Side-chain swaps in a minibinder against an agglutinin C-terminal domain-containing protein

The binder covers a mixed surface on its target, an agglutinin C-terminal domain-containing protein from Thermoprotei. Strands and loops present aliphatic and aromatic side chains among acidic and polar ones, and an adjoining stretch of helix and loop offers exposed backbone for hydrogen bonds.

Target sequence, which may be one domain of the protein: MSSDKLHVSEVVKLVSKEVKGLWGKILFYVKSWFRDLLYEPIYIEELHKFLEKWRKEVLPELAYTSEVFDCDDFGAYFKAWLTKESGKNCVAEAIGIVHVPDVGEAMHEWNVVLARLPMGEVKVLHVEPQIGQVLIEHSYDGWKYNLVWVIM

Starting binder, 91 residues long: MSKKEAIKILEEVLKEFKKIYKDDVNDMSSKSEKFRKTFKKLRDNSDDKEDKALYNRLRRKVPFDVPDKEFGKMAIISIILIIKHIIKRLQ

In silico complex, binder last:
């Protein structure tokens, strides 16, 4: 219970492992912003419950009432929303490049979440807030999400 | 409208957005009214509240003005993401 928090140095190490290549890691270090000294991972089962709520209760209201939400707005709002709902600073805006087969590449914003597994290990999960889903192997339907930096 | 018919329409629209991305993202503005009408039709013929919200998001993301190529590409990628998501939900 009392050891559920991670120092920012541990968080930086965990998140930086999601970034590939020497130049990628340099850019990550230069551009990323970590605002807290301690971070508290969310239990993965809690994350899935909040993602269900996000998809069924939050996204429909946003899509109905907002005309200007794009990927950076979804990333920023999911970060603020999950932080408030969970009471844990476990989520960052994730900025990077998405590669879409047969189409091309573009800048994109999503989220990374510090998630605690039942056995106690902390993993960095990628979440696409526009659809409220955890990405498997940094991908969705063949799309590849290449992390560059975070705002945490 | 049946789920099969909706999927067929969405697959044709998806193909058009992929072509616009590859050819000229500025062309999206000239076709925006067509796309907005198509998404409105899909919305109005859906019984699912979540799908209706997704169609509304698609309608609003189709810009009348593309300020630059990078924004145009970002917008098209998001539109493609949402269309593929709806198709998966209908299947």
């Amino acid at each position: 219970m009392s050891s559920d928090k991670l120092h920012v140095s541990e968080v930086v190490k965990l998140v930086s492992k999601e970034v590939k290549g020497l130049w990628g890691k340099i850019l990550f270090y230069v551009k990323s912003w970590f605002r807290d000294l301690l971070y508290e991972p969310i239990y993965i089962e809690e994350l899935h419950k909040f993602l269900e709520k996000w998809r069924k209760e939050v996204l429909p209201e946003l899509a109905y009432t907002s005309e200007v939400f794009d990927c950076d707005d979804f990333g920023a709002y999911f970060k603020a929303w999950l932080t408030k709902e969970s009471g844990k600073n476990c989520v960052a805006e994730a900025i990077g490049i998405v590669h879409v087969p047969d189409v091309g590449e573009a800048m994109h914003e999503w989220n990374v979440v510090l998630a605690r597994l039942p056995m106690g290990e902390v993993k960095v999960l990628h979440v696409e807030p526009q659809i409220g889903q955890v990405l498997i192997e940094h991908s969705y339907d063949g799309w590849k999400y290449n992390l560059v930096w975070v705002i945490m | 409208m049946s789920k099969k018919e909706a999927i067929k329409i969405l697959e044709e629209v998806l193909k058009e957005f992929k072509k616009i991305y590859k050819d000229d993202v500025n062309d999206m503005s000239s076709k925006s009214e067509k796309f907005r009408k198509t998404f409105k039709k899909l919305r109005d013929n859906s019984d699912d509240k979540e799908d209706k919200a997704l169609y509304n998001r698609l309608r609003r993301k189709v810009p009348f003005d593309v300020p630059d190529k990078e924004f145009g590409k970002m917008a098209i990628i998001s539109i493609i993401l949402i269309i593929k998501h709806i198709i998966k939900r209908l299947q």

The starting binder meets the target with helices 1, 3 and 4. Each variant is built on, and compared with, the best design so far, called the current lead. All structures and binding outcomes here come from computational prediction, and none has been measured.

1. Q: What does K49R, in the binder's helix 3, do? A: Predicted affinity stays about the same, and the swap is not kept. Lys49 has no steady contact with the target, whereas Arg49 hydrogen-bonds to the backbone of target Lys56 and rests against target Pro60. New contacts do not necessarily bring a net gain.

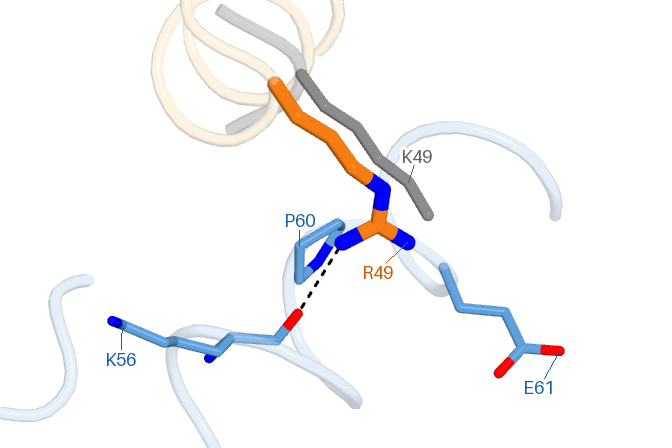
The K49R site, with the old side chain in gray, the new one in orange, and target Lys56, Pro60 and Glu61 in blue. The close-ups each come from a single predicted structure, whose polar contacts are dashed; some don't hold up in repeat predictions, and the text doesn't count them.

2. Q: How do Y21E in helix 1 and A53K in helix 3 fare together? A: The pair is predicted to weaken binding and is dropped. In the current lead, Tyr21 lies against target Val103 and Gly104 and hydrogen-bonds to the backbone of Glu105, while binder Ala53 meets target Pro60. The variant cannot be placed reliably on the target. Both swaps put charge at largely nonpolar contacts, so either could be responsible.

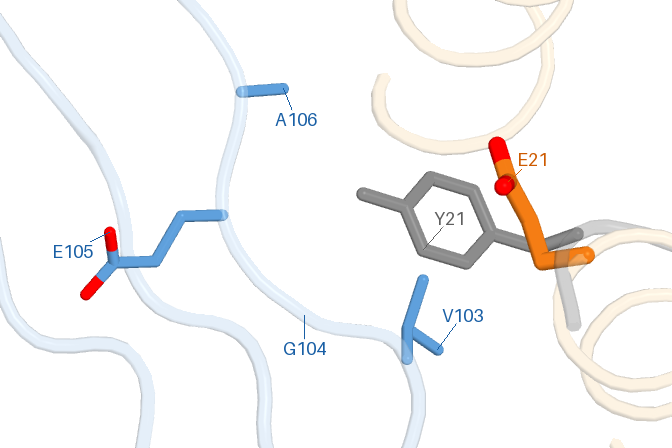
The Y21E site with target Val103, Gly104, Glu105 and Ala106.

3. Q: What follows from combining I80F and I82S in helix 4? A: Predicted affinity decreases, so both isoleucines stay. Ile80 sits against target Val103 and Trp143, and binder Ile82 only grazes target Gln130. How the variant would dock is uncertain. A rigid phenyl ring may fit poorly, or serine may support the helix less well, but the effects cannot be separated.

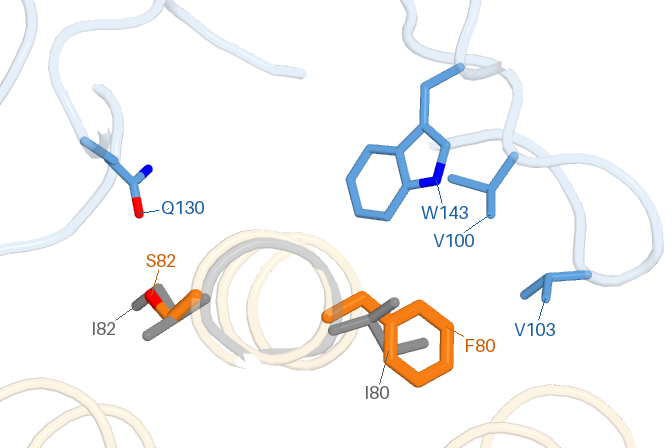
The I80F and I82S sites with target Val100, Val103, Gln130 and Trp143.

4. Q: What is the effect of S78T, also in helix 4? A: It is expected to hurt, and serine is retained. Ser78 hydrogen-bonds to target Gln130, while the threonine variant has no dependable bound arrangement. Since threonine still carries a hydroxyl, the likely difficulty is its extra methyl group, which suggests that space here is tight.

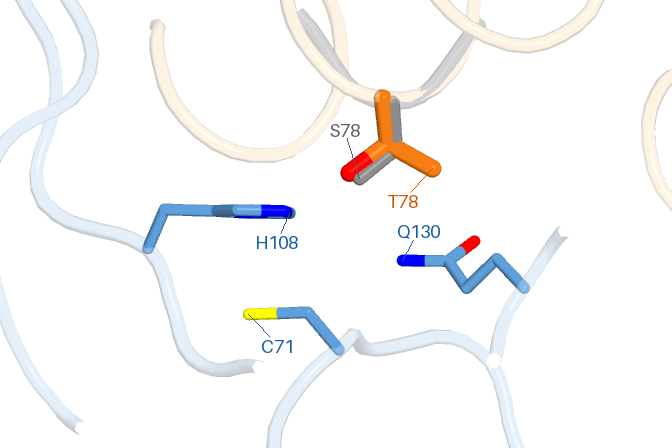
The S78T site with target Cys71, His108 and Gln130.

5. Q: What happens when helix 4 takes both L81K and H85Y? A: Binding is predicted to weaken, and neither swap is kept. Leu81 nestles among target Glu128, Gln130, Ile131, Tyr140 and Trp143, and binder His85 also touches that Ile131. The new contacts cannot be read with confidence. Burying a lysine's charge in place of leucine is plausibly costly, though the larger tyrosine may contribute.

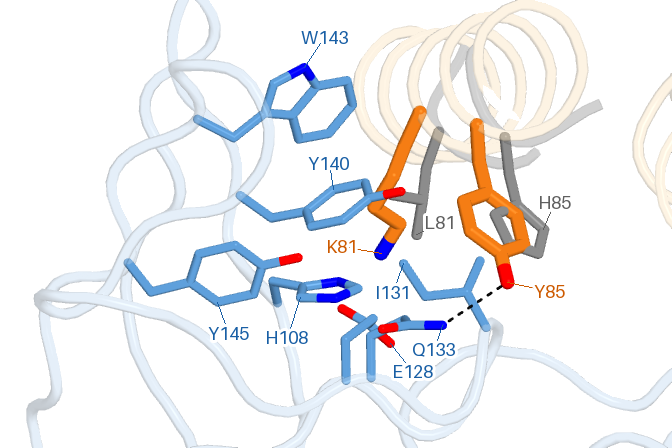
The L81K and H85Y sites with nearby target residues, including Glu128, Ile131, Tyr140 and Trp143.

6. Q: How does the binder respond to Y21I in helix 1 with E50N in helix 3? A: This combination is expected to hurt, leaving the starting design as the current lead. It replaces the ring lying over target Val103 and Gly104, along with a glutamate that only brushes target Arg55 and Lys56. No trustworthy complex emerges. Branched isoleucine may be a poor substitute for a flat ring, but an effect of E50N cannot be excluded.

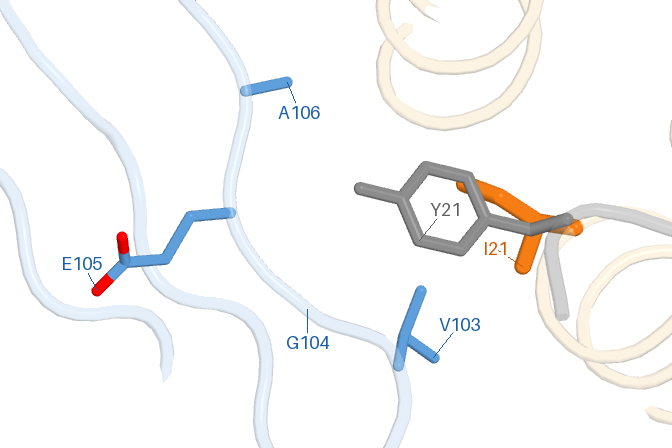
The Y21I site with target Val103, Gly104, Glu105 and Ala106.

7. Q: What about Y21F on its own? A: Predicted affinity increases, and this variant becomes the current lead. Phe21 still covers target Val103 and Gly104 but gives up the hydrogen bond to the backbone of Glu105. Target Val103 also gains a contact with binder Lys22 and loses one with binder Ile80. The ring seems to matter more than the hydroxyl, which fits the setbacks in both paired variants that remove it.

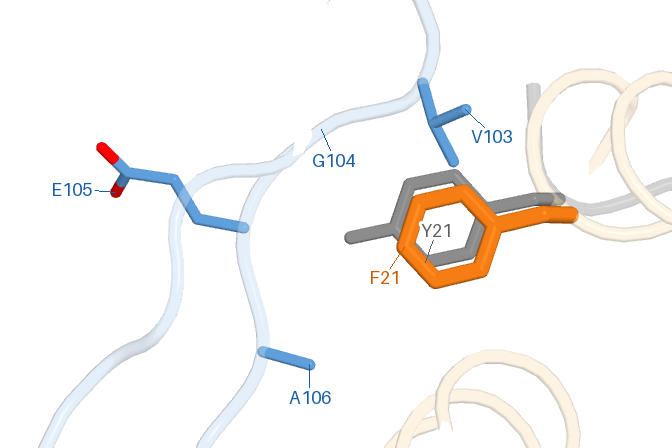
The Y21F site with target Val103, Gly104, Glu105 and Ala106.

8. Q: What does S78K do in helix 4? A: It is predicted to weaken binding and is set aside. The serine that hydrogen-bonds to target Gln130 gives way to a long, charged side chain, and the binder's placement becomes uncertain. As with threonine, crowding is a reasonable explanation, perhaps with an added cost for confining a charge.

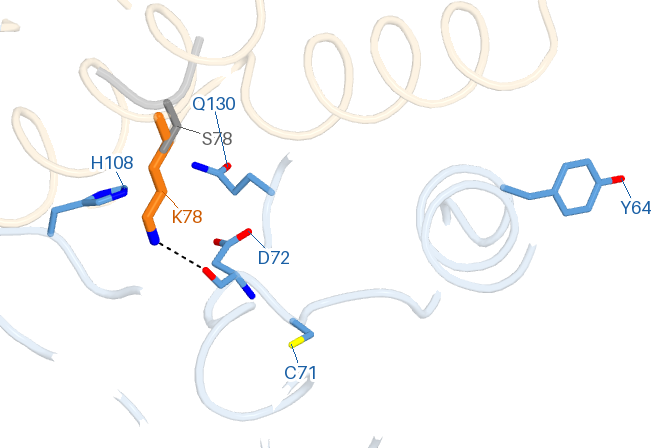
The S78K site with target Tyr64, Cys71, Asp72, His108 and Gln130.

9. Q: How does L81A in helix 4 compare with the current lead? A: Predicted affinity decreases sharply, so leucine stays. The variant yields no reliable docking, but alanine's methyl group could hardly fill the space leucine occupies among target Ile131, Tyr140 and Trp143. This single swap points to the binder's Leu81 as a hydrophobic anchor.

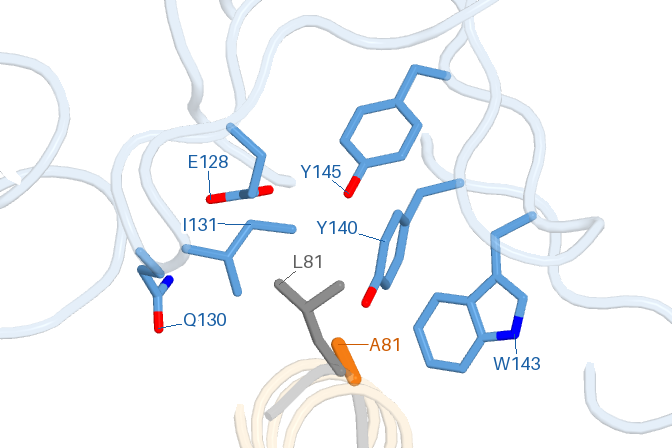
The L81A site with target Glu128, Gln130, Ile131, Tyr140, Trp143 and Tyr145.

10. Q: What comes of P63H, in the loop between binder helices 3 and 4? A: The swap is expected to help, and it joins Y21F in the current lead. Neither proline nor histidine makes a lasting contact with the target, although binder Ile80 regains its contact with target Val103. The contacts do not clearly explain the gain; a change in loop flexibility is one possibility.

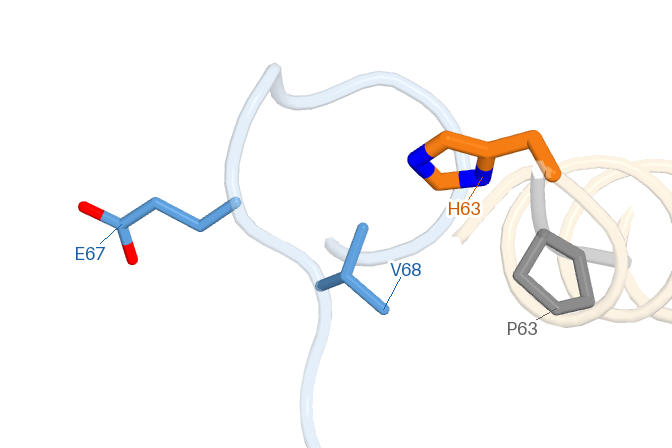
The P63H site with target Glu67 and Val68.

11. Q: How does S78I fare in helix 4? A: It is predicted to weaken binding greatly and is discarded. Ile78 presses against target His108 and Gln130 but cannot make serine's hydrogen bond. Binder Leu81 loses touch with target Gln130, binder Lys61 loses its bond to the backbone of target Phe69, and binder Arg57 shifts its bond from the backbone of Gln130 to the side chain. New contacts from binder Arg60 to target Tyr64 and Glu67 do not compensate. Together with threonine and lysine, this suggests a site suited to something very small and polar.

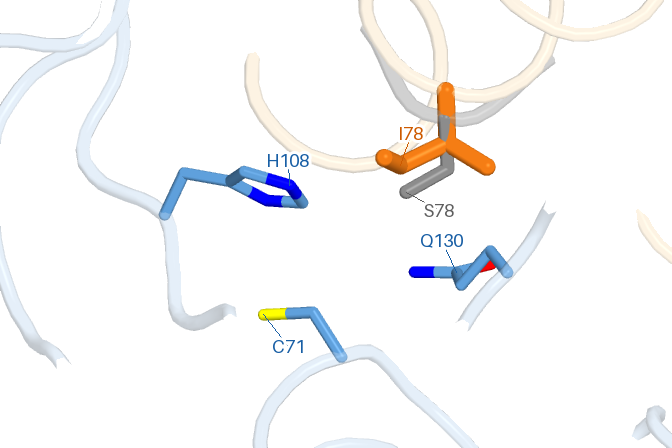
The S78I site with target Cys71, His108 and Gln130.

12. Q: What is the result of L81V in helix 4? A: A large decrease in predicted affinity follows, and the current lead is unchanged. The valine variant has no convincing position on the target. Valine is hydrophobic but shorter than leucine and branched nearer the backbone, so it probably cannot reach as far toward target Ile131, Tyr140 and Trp143. Read alongside the alanine and lysine variants, this implies that both shape and nonpolar character matter.

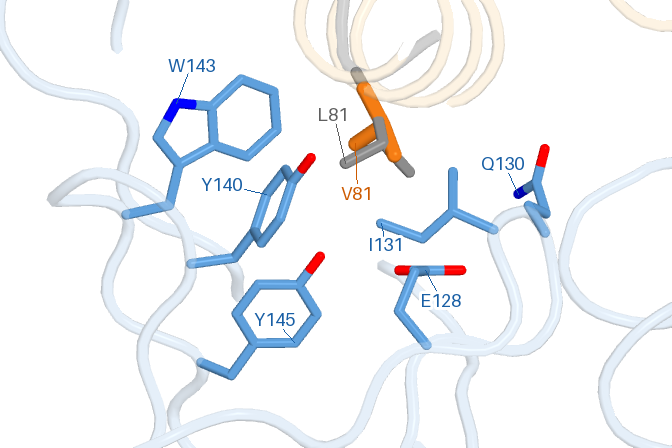
The L81V site with target Glu128, Gln130, Ile131, Tyr140, Trp143 and Tyr145.

13. Q: What does K84H change, further along helix 4? A: Predicted binding is essentially unchanged, and lysine remains. Lys84 forms a salt bridge with target Asp141 and leans on Trp143. Binder His84 instead hydrogen-bonds to that aspartate and touches target Tyr140. Elsewhere, binder Ile77, Ile80 and Lys88 lose contact with target Trp143, Val103 and Tyr140, respectively. The salt bridge appears replaceable by another polar interaction.

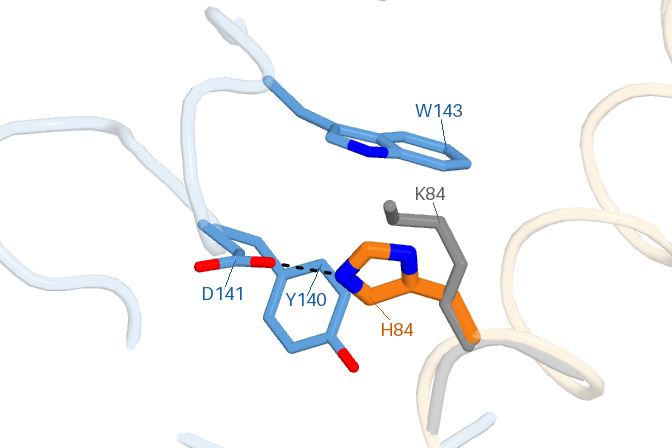
The K84H site with target Tyr140, Asp141 and Trp143.

14. Q: What happens with I77V in helix 4? A: It is expected neither to help nor to hurt, and it is not carried forward. In the current lead, Ile77 touches target Val100 and Trp143. Valine keeps both contacts and also meets target Ala106. This nonpolar patch seems to tolerate a slightly smaller branched side chain.

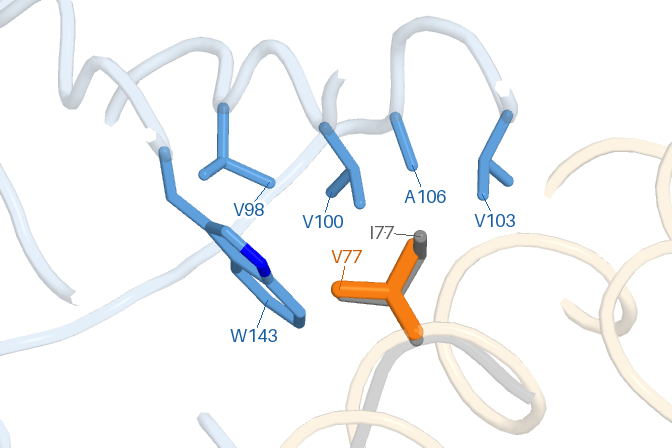
The I77V site with target Val98, Val100, Val103, Ala106 and Trp143.

15. Q: What do N56E in helix 3 and M74Q in helix 4 do together? A: They are predicted to strengthen binding greatly, and both enter the current lead. Asn56 only skims target Ala63 and Tyr64, whereas binder Glu56 settles against both. Gln74 keeps methionine's contact with target Met107, adds one with Cys71 and hydrogen-bonds to the Met107 backbone. Binder Ile77 also picks up target Ala106. Glutamate's longer reach and glutamine's amide may both contribute, but neither swap is tested alone.

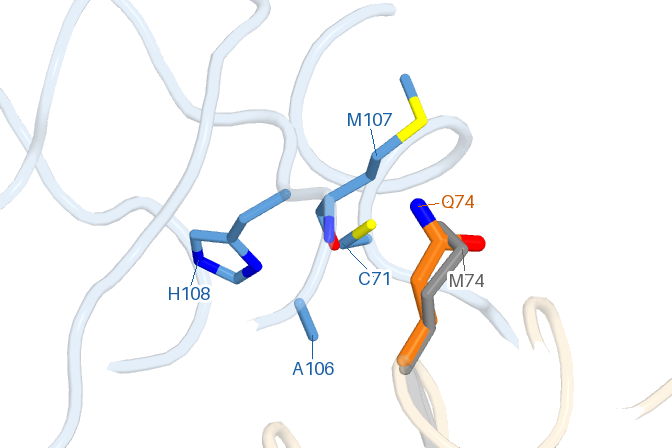
The M74Q site with target Cys71, Ala106, Met107 and His108.

The best design overall carries Y21F, N56E, P63H and M74Q. Its predicted binding is far stronger than the starting binder's, and its interface is modelled with confidence.

Final binder sequence: MSKKEAIKILEEVLKEFKKIFKDDVNDMSSKSEKFRKTFKKLRDNSDDKEDKALYERLRRKVHFDVPDKEFGKQAIISIILIIKHIIKRLQ

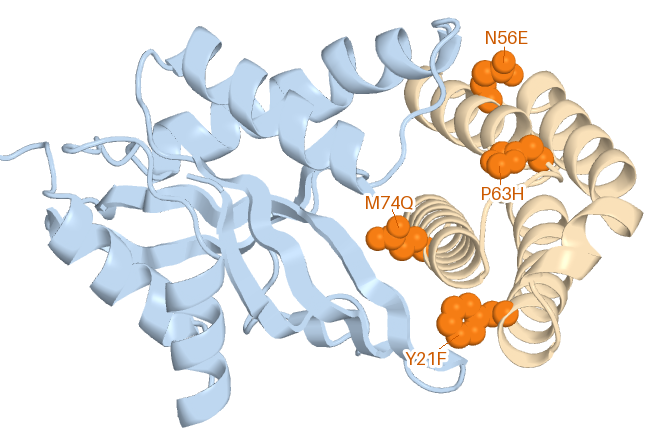
The whole final complex, with the target in pale blue, the binder in pale orange and the side chains changed by Y21F, N56E, P63H and M74Q as orange spheres.

The predictions favor an interface centered on the binder's helix 4. Position 81 calls for leucine against target Ile131, Tyr140 and Trp143, and position 78 for a small serine that bonds to target Gln130. Aliphatic side chains at binder positions 77 and 80 cover target Val100, Val103 and Trp143, with isoleucine or valine serving at 77. At binder position 84, either lysine or histidine can partner target Asp141.

Around this center, the predictions favor an aromatic ring at binder position 21, preferably phenylalanine, over target Val103 and Gly104. They also favor histidine at loop position 63, and Glu56 with Gln74 as a pair, while binder Arg57, Arg60 and Lys61 bond to the target's backbone. The clearest things to avoid are enlarging Ser78 and shortening Leu81. Paired swaps argue, less directly, against removing the ring at 21, placing a charge at 81, or combining phenylalanine at 80 with serine at 82.